The target is a nucleotidyltransferase domain-containing protein from Dyadobacter.

Target sequence: MSNRKIPESVARLTEDFITHVDKLHGERLDKVILYGSYARGEERIDSDVDYLVILNDDEIRTFKEISNLSPVTFELSIQYSVSVSAIPVSKSKFMQEWSPLYHNVRNEGIVI

Starting nanobody binder, numbered sequentially along the chain: EVQLVESGGGLVQAGGSLRLSCVASGITIKDHGLAWYRQPPGNERDWVATIWLEDTEYADSVKGRFTVSRDNAKNTLYLQMNSLEPEDTATYYCWDFNDEIWGQGTLVTVSS

Here is the predicted structure of the unmutated complex.
Amino acid sequence: MSNRKIPESVARLTEDFITHVDKLHGERLDKVILYGSYARGEERIDSDVDYLVILNDDEIRTFKEISNLSPVTFELSIQYSVSVSAIPVSKSKFMQEWSPLYHNVRNEGIVI
Amino acid sequence: EVQLVESGGGLVQAGGSLRLSCVASGITIKDHGLAWYRQPPGNERDWVATIWLEDTEYADSVKGRFTVSRDNAKNTLYLQMNSLEPEDTATYYCWDFNDEIWGQGTLVTVSS
């Protein structure tokens, strides 16, 4: 995990995002992690703000959970004039599996 | 050179206990996703347990009997194995998700 701080440019967006997903998921929510170009300090004006949403469920229906997150990411994208992306994952899957995405999150991610 | 070196394997009677160690050198394992895998004779390598940040996850077959932990000061991952069964006989490997490195393995044999 990265020791970087959340970029100031997305600090308020990130606070709003965590507030919304906390209301949406409640006790199912384990962590939110900022990753991608904003986490690396390499963002450009058209870069996505990328969040990984880790849920305590043993298994999730990924497309169902993306659909549940869509109103939040859409609203915040409009409000902050930036593309907001959120990928849900079960904690169990994230902790057991390797993928290029999970590798990047583990190395560069900022825990919110 | 980056290395993971497992130790603590051996012959133990069913019902016994062993503590495996995995010492990392050339890297600092603080904040890494670390796992134990095992390969029973003639079988595939199976996931056993993962530690990431403050979270641990276990394969169903070892829950309640095995405990994964780490000591950042010693740069060492541990696996405490209690109530060992003959089915636990395997070569045990440590794995670092962040650096994508395997250890060389330590053999555990559980006799009935």

All structures and outcomes here are computed predictions, with no experiment to confirm them.

Problem: Binder His32, in CDR1, makes no steady target contact. After His32 to Lys, how well is this nanobody expected to bind?

Solution: Probably far less well than before. The variant cannot be placed reliably on the target, and the contacts do not explain why. The starting design remains the incumbent, the best so far.

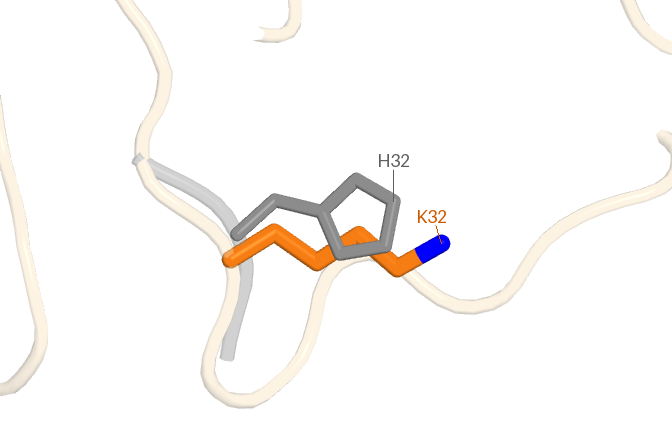
Binder His32 to Lys, with the old side chain gray and the new one orange; target residues, otherwise blue, are too distant to draw. Each close-up shows one of several predicted models, with close polar atoms joined by dashes; the discussion ignores those that don't recur across predictions.

Problem: Binder Leu53 (CDR2) rests against target Lys31, while binder Asn98 (CDR3) hydrogen-bonds to target Asn107 and the backbone of Arg106. What is the predicted effect on binding of Leu53 to Val with Asn98 to Gln?

Solution: Negative, and strongly so. No dependable pose emerges. The longer glutamine may misalign the hydrogen bonds, but either substitution could be responsible.

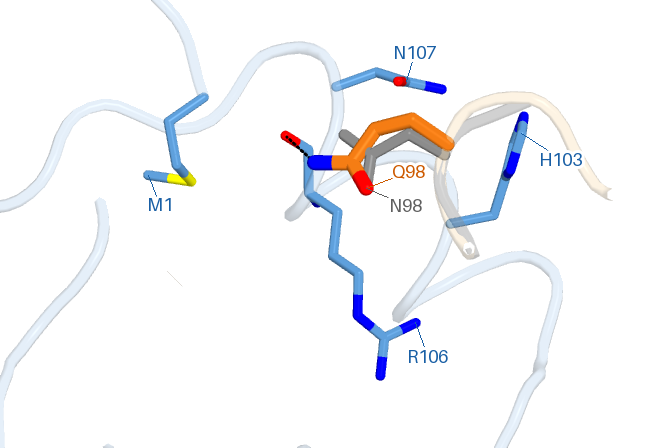
Binder Asn98 to Gln, with target His103, Arg106 and Asn107.

Problem: This step changes binder Asp55 to Gly, Phe97 to Asp and Glu100 to Phe. Asp55 (CDR2) forms salt bridges with target Lys31 and Lys91. In CDR3, Phe97 lies against target Gln96, Trp98 and Arg106, and Glu100 hydrogen-bonds to that tryptophan. Is the variant predicted to bind more strongly?

Solution: No, it appears to bind far more weakly, and its placement is uncertain. Giving up salt bridges, aromatic packing and a hydrogen bond together probably removes too much support.

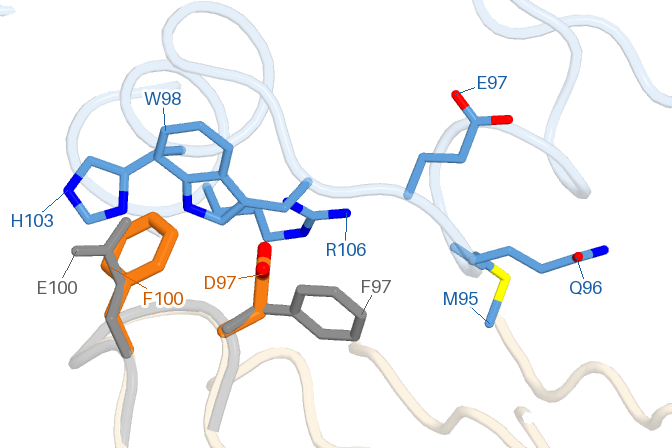
Binder Phe97 to Asp and Glu100 to Phe, laid onto the earlier pose near target Trp98, His103 and Arg106.

Problem: Binder Leu53 to Ser alters only the residue resting against target Lys31. Does the variant lose predicted affinity?

Solution: Yes, a great deal, and it has no reliable pose. A small polar serine probably cannot replace leucine's packing against the hydrocarbon part of the lysine.

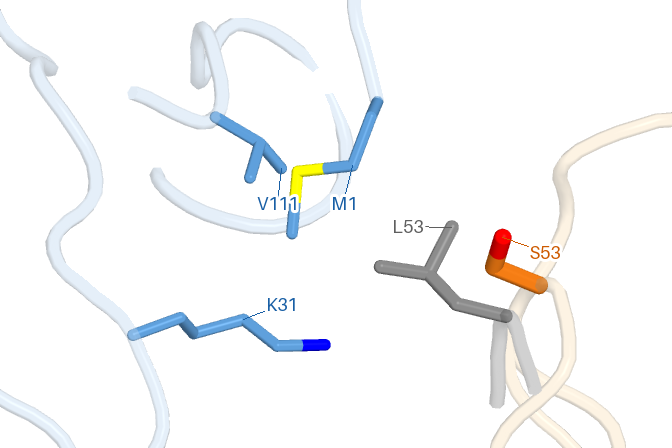
Binder Leu53 to Ser, with target Met1, Lys31 and Val111.

Problem: Binder Phe97 contacts target Gln96, Trp98 and Arg106, and binder Asn98 bonds to target Arg106 and Asn107. True or false: Phe97 to Tyr with Asn98 to Ala would cost some predicted binding.

Solution: True, much of it is lost, and the complex becomes uncertain. Alanine cannot make asparagine's side-chain hydrogen bonds, a plausible cause, though tyrosine's added hydroxyl may also matter.

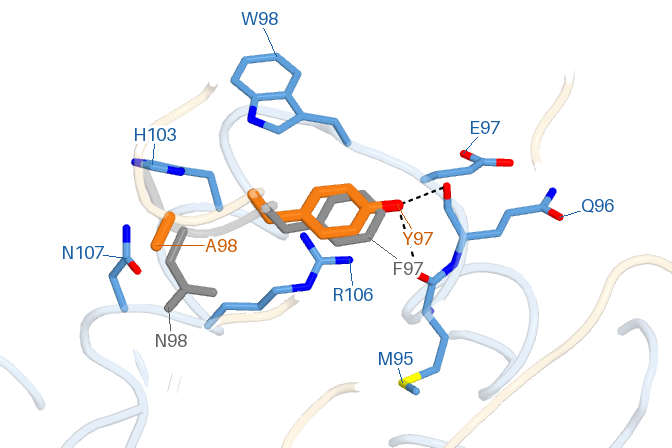
Binder Phe97 to Tyr and Asn98 to Ala, with target Gln96, Trp98, Arg106 and Asn107.

Problem: Binder Glu57 (CDR2) sits against target Ser92 and Met95. After Glu57 to Leu, how well is the nanobody expected to bind?

Solution: Probably far better than before, and this variant becomes the incumbent. Leu57 keeps both contacts and also reaches target Gln96. An uncharged, nonpolar side chain likely suits the methionine's surroundings better than a carboxylate, which is costly to shield from water.

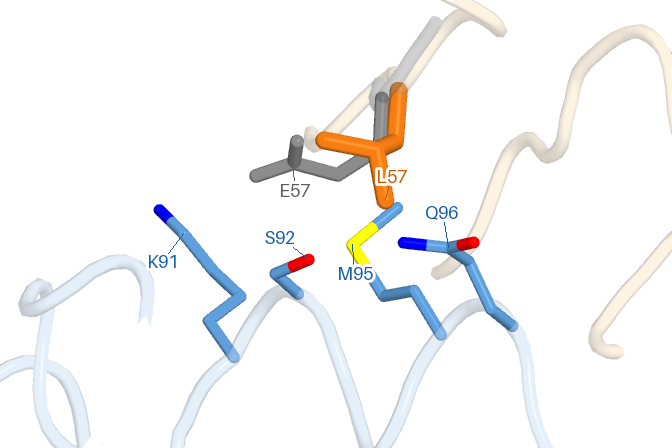
Binder Glu57 to Leu, with target Ser92, Met95 and Gln96.

Problem: Binder Leu57 covers target Ser92, Met95 and Gln96, while the ring of binder Phe97 now leans only on target Arg106. What is the predicted effect on binding of Leu57 to Gly with Phe97 to Leu?

Solution: Negative, by a wide margin. Gly57 only grazes Met95, Leu97 still meets Arg106, and binder Leu53 loses contact with target Lys31. Reduced CDR2 packing is a likely reason, but the missing ring may contribute.

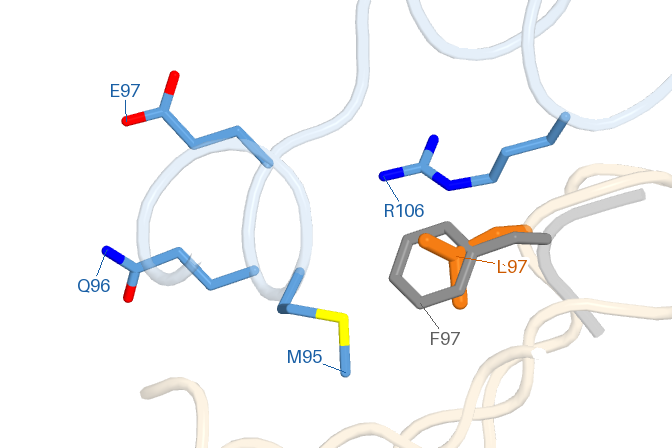
Binder Phe97 to Leu, with target Met95, Gln96, Glu97 and Arg106.

Problem: This step changes binder Asp55 to Ile, Phe97 to Ser and Asn98 to Arg. Asp55 pairs with target Lys31 and Lys91, Phe97 touches target Arg106, and Asn98 bonds to target Arg106 and Asn107. Is stronger binding predicted?

Solution: No, it appears much weaker, with no trustworthy pose. Disrupting polar contacts in both CDR2 and CDR3 may explain this, though no single substitution can be blamed.

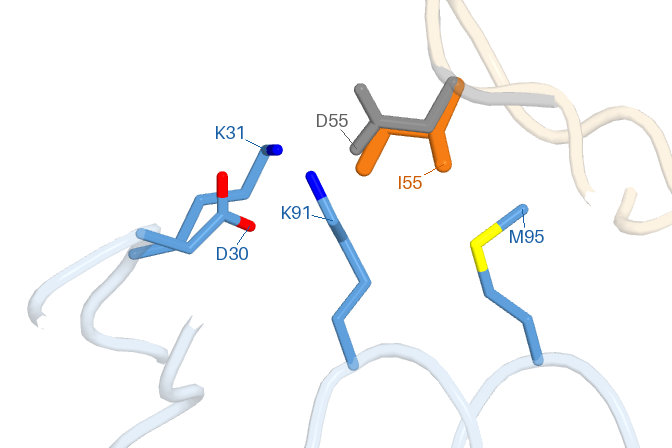
Binder Asp55 to Ile, laid onto the earlier pose near target Asp30, Lys31, Lys91 and Met95.

Problem: In CDR1, binder Asp31 shares a backbone hydrogen bond with target Met1, and binder Gly33 has no steady contact. Binder Leu57 touches target Ser92, Met95 and Gln96. Does a variant with Asp31 to Asn, Gly33 to Ala and Leu57 to Ala lose predicted affinity?

Solution: No, it gains, and all three substitutions enter the incumbent. Asn31 keeps the bond and now also packs against Met1, Ala33 brushes target Arg106, and Ala57 retains only Met95. Binder Phe97 regains contact with target Trp98. The credit cannot be divided, but position 57 apparently does not need leucine's bulk here.

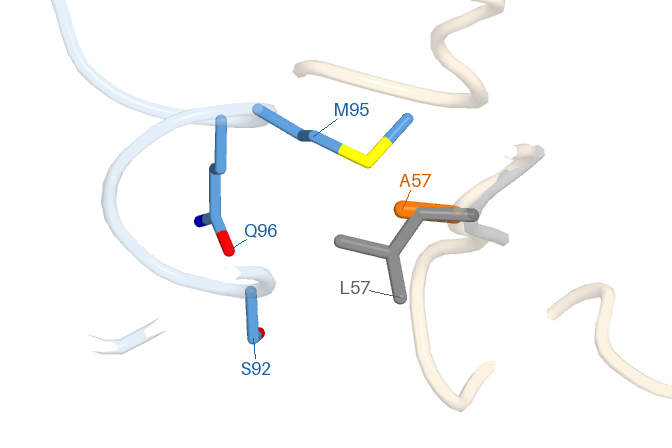
Binder Leu57 to Ala, with target Ser92, Met95 and Gln96.

Problem: Binder Thr28 (CDR1) has no lasting contact with the target. True or false: Thr28 to Ser would cost some predicted binding.

Solution: False; it stays about the same, and the incumbent is kept. Ser28 makes no steady contact either, so the lost methyl group probably matters little.

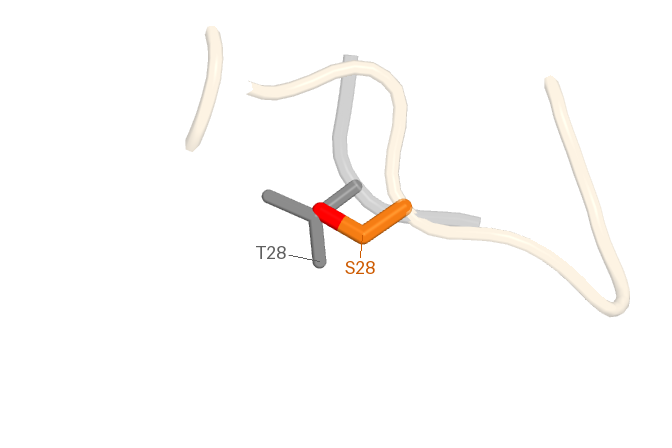
Binder Thr28 to Ser, with no target residue near enough to draw.

Problem: Binder Asp55 bridges target Lys31 and Lys91, binder Ala57 touches target Met95, and binder Asn98 bonds to target Arg106 and Asn107. After Asp55 to Val, Ala57 to Ile and Asn98 to Trp, how well is the nanobody expected to bind?

Solution: Probably far less well, and its position is unresolved. Since leucine was accepted at 57, the lost salt bridges and hydrogen bonds seem likelier causes than the isoleucine.

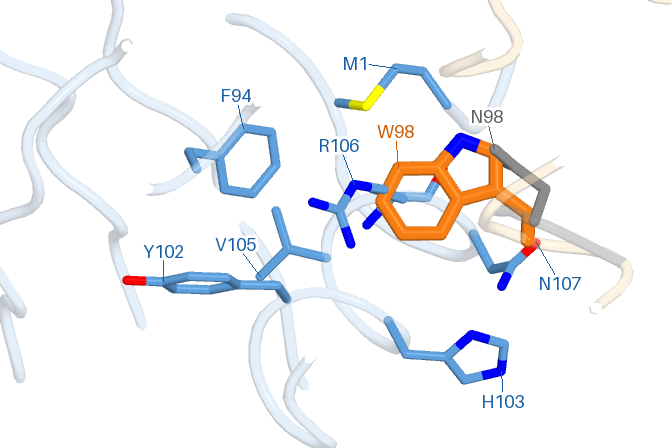
Binder Asn98 to Trp, laid onto the earlier pose near target His103, Arg106 and Asn107.

Problem: This step changes binder Thr50 to Met, Asp55 to Glu and Phe97 to Ile. Thr50 (CDR2) hydrogen-bonds to the backbone of target Met95, Asp55 pairs with the two target lysines, and Phe97 meets target Gln96, Trp98 and Arg106. What is the predicted effect on binding?

Solution: Negative, and severely so. No convincing complex is modelled. Glutamate preserves the charge, so its extra length, the lost threonine hydroxyl or the lost ring may be responsible.

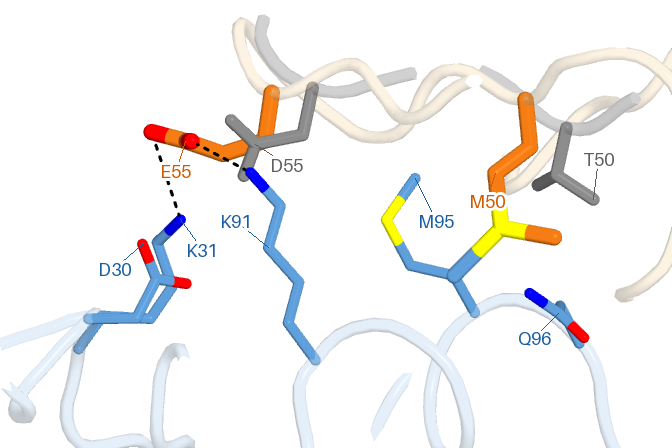
Binder Asp55 to Glu and Thr50 to Met, with target Lys31, Lys91 and Met95.

Problem: Binder Thr50 to Met and Asp55 to Tyr replace the residues that bond, respectively, to target Met95 and to target Lys31 and Lys91. Is this variant predicted to bind more strongly?

Solution: No, it appears to bind far more weakly and lacks a reliable pose, even with binder Phe97 intact. Methionine has no hydroxyl and tyrosine no negative charge, and either loss could account for the result.

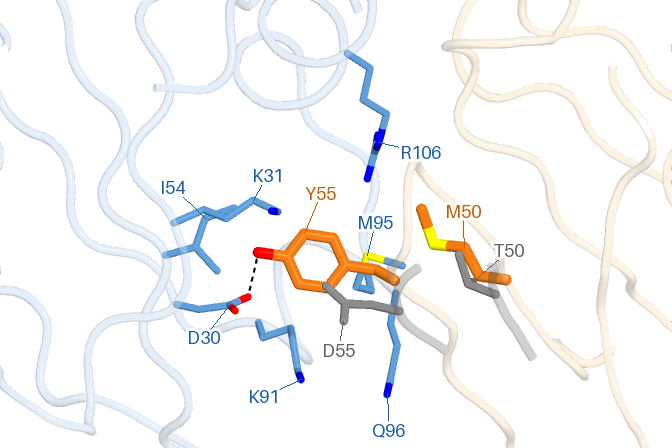
Binder Asp55 to Tyr and Thr50 to Met, with target Asp30, Lys31, Lys91 and Met95.

Problem: Binder Asn31 contacts target Met1, binder Ala33 grazes target Arg106, and binder Thr50 bonds to the backbone of target Met95. Does a variant with Asn31 to Phe, Ala33 to Val and Thr50 to Asp lose predicted affinity?

Solution: Yes, the loss is large, and the new contacts are uncertain. A carboxylate beside Met95 may be unfavorable, as it seems to be at 57, although the bulkier CDR1 residues could also interfere.

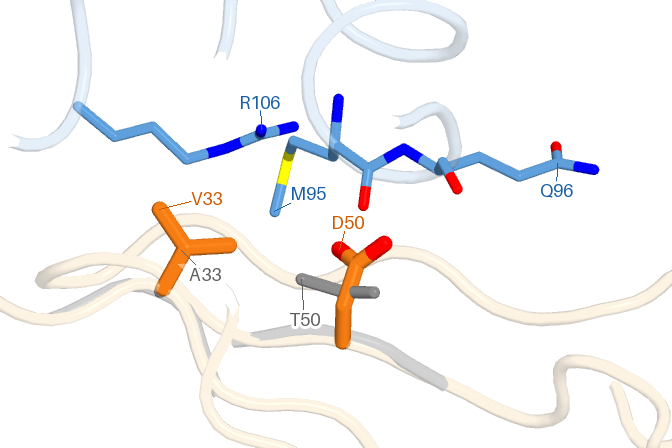
Binder Thr50 to Asp and Ala33 to Val, laid onto the earlier pose near target Met95, Gln96 and Arg106.

Problem: Binder Ile29 (CDR1) makes no steady contact. Binder Phe97 lies against target Gln96, Trp98 and Arg106, and its backbone hydrogen-bonds to target His103. True or false: Ile29 to Leu with Phe97 to Trp would cost some predicted binding.

Solution: False; predicted binding improves, and both substitutions join the incumbent. Trp97 loses the His103 bond but keeps the packing and adds target Glu97, while Leu29 gains no contact. The broader ring is the likelier contributor, though it is not tested alone.

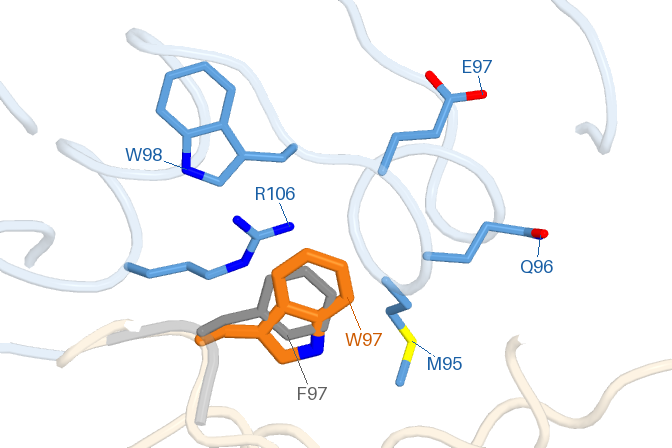
Binder Phe97 to Trp, with target Gln96, Glu97, Trp98 and Arg106.

Problem: Binder Thr50 bonds to target Met95, and binder Trp52 (CDR2) spreads across target Met1, Lys31, Ile33, Phe94 and Met95. After Thr50 to Trp and Trp52 to Met, how well is the nanobody expected to bind?

Solution: Probably far less well than before. It takes a different pose, with Trp50 against target Met95 and Arg106, and Met52 against target Lys91 and Ser92. Moving the large ring likely gives up both a hydrophobic anchor and the hydrogen bond beside it.

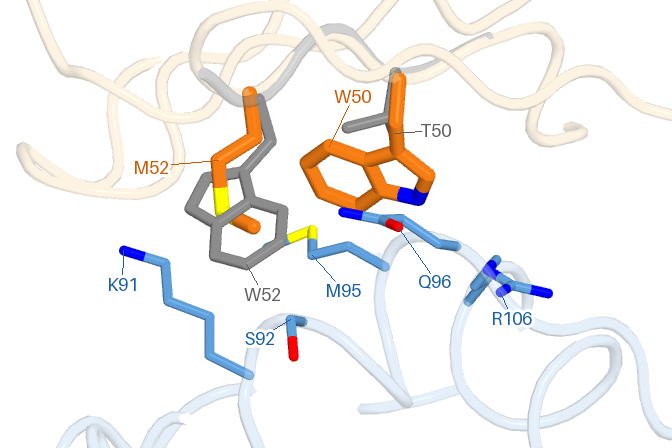
Binder Trp52 to Met and Thr50 to Trp, with the old binder laid onto the new pose near target Lys91, Ser92, Met95 and Arg106.

The best design overall carries Ile29 to Leu, Asp31 to Asn, Gly33 to Ala, Glu57 to Ala and Phe97 to Trp. It is predicted to bind far better than the start, through a confidently modelled interface.

Final sequence: EVQLVESGGGLVQAGGSLRLSCVASGITLKNHALAWYRQPPGNERDWVATIWLEDTAYADSVKGRFTVSRDNAKNTLYLQMNSLEPEDTATYYCWDWNDEIWGQGTLVTVSS

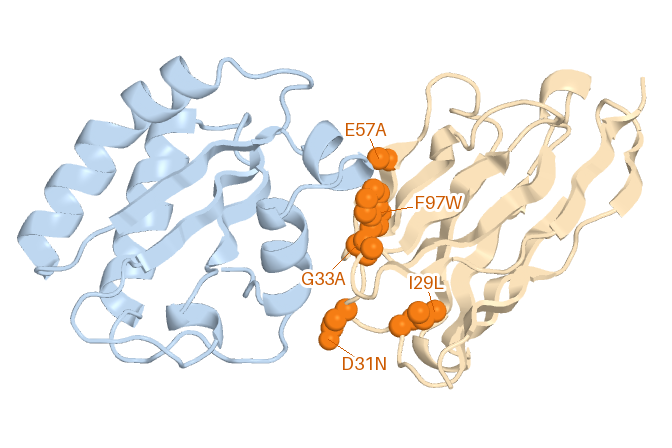
The final complex, with the target pale blue, the binder pale orange and side chains that differ from the start as orange spheres.

The predictions favor a binder whose CDR2 surrounds target Met95: Trp52 on the neighboring hydrophobic patch, Thr50 bonding to the backbone, and a nonpolar Ala or Leu at 57. Alongside these, they favor Leu53 against target Lys31 and Asp55 paired with target Lys31 and Lys91. In CDR3, they favor a large aromatic at 97, Asn98 bonding to target Arg106 and Asn107, and Glu100 bonding to target Trp98.

The clearest binder residues to avoid are Glu57, Ser53 and Lys32, each judged by a single substitution. Every replacement at binder positions 50, 52, 55, 98 or 100 also comes with far weaker predicted binding, but always alongside other substitutions, so the importance of each remains an inference.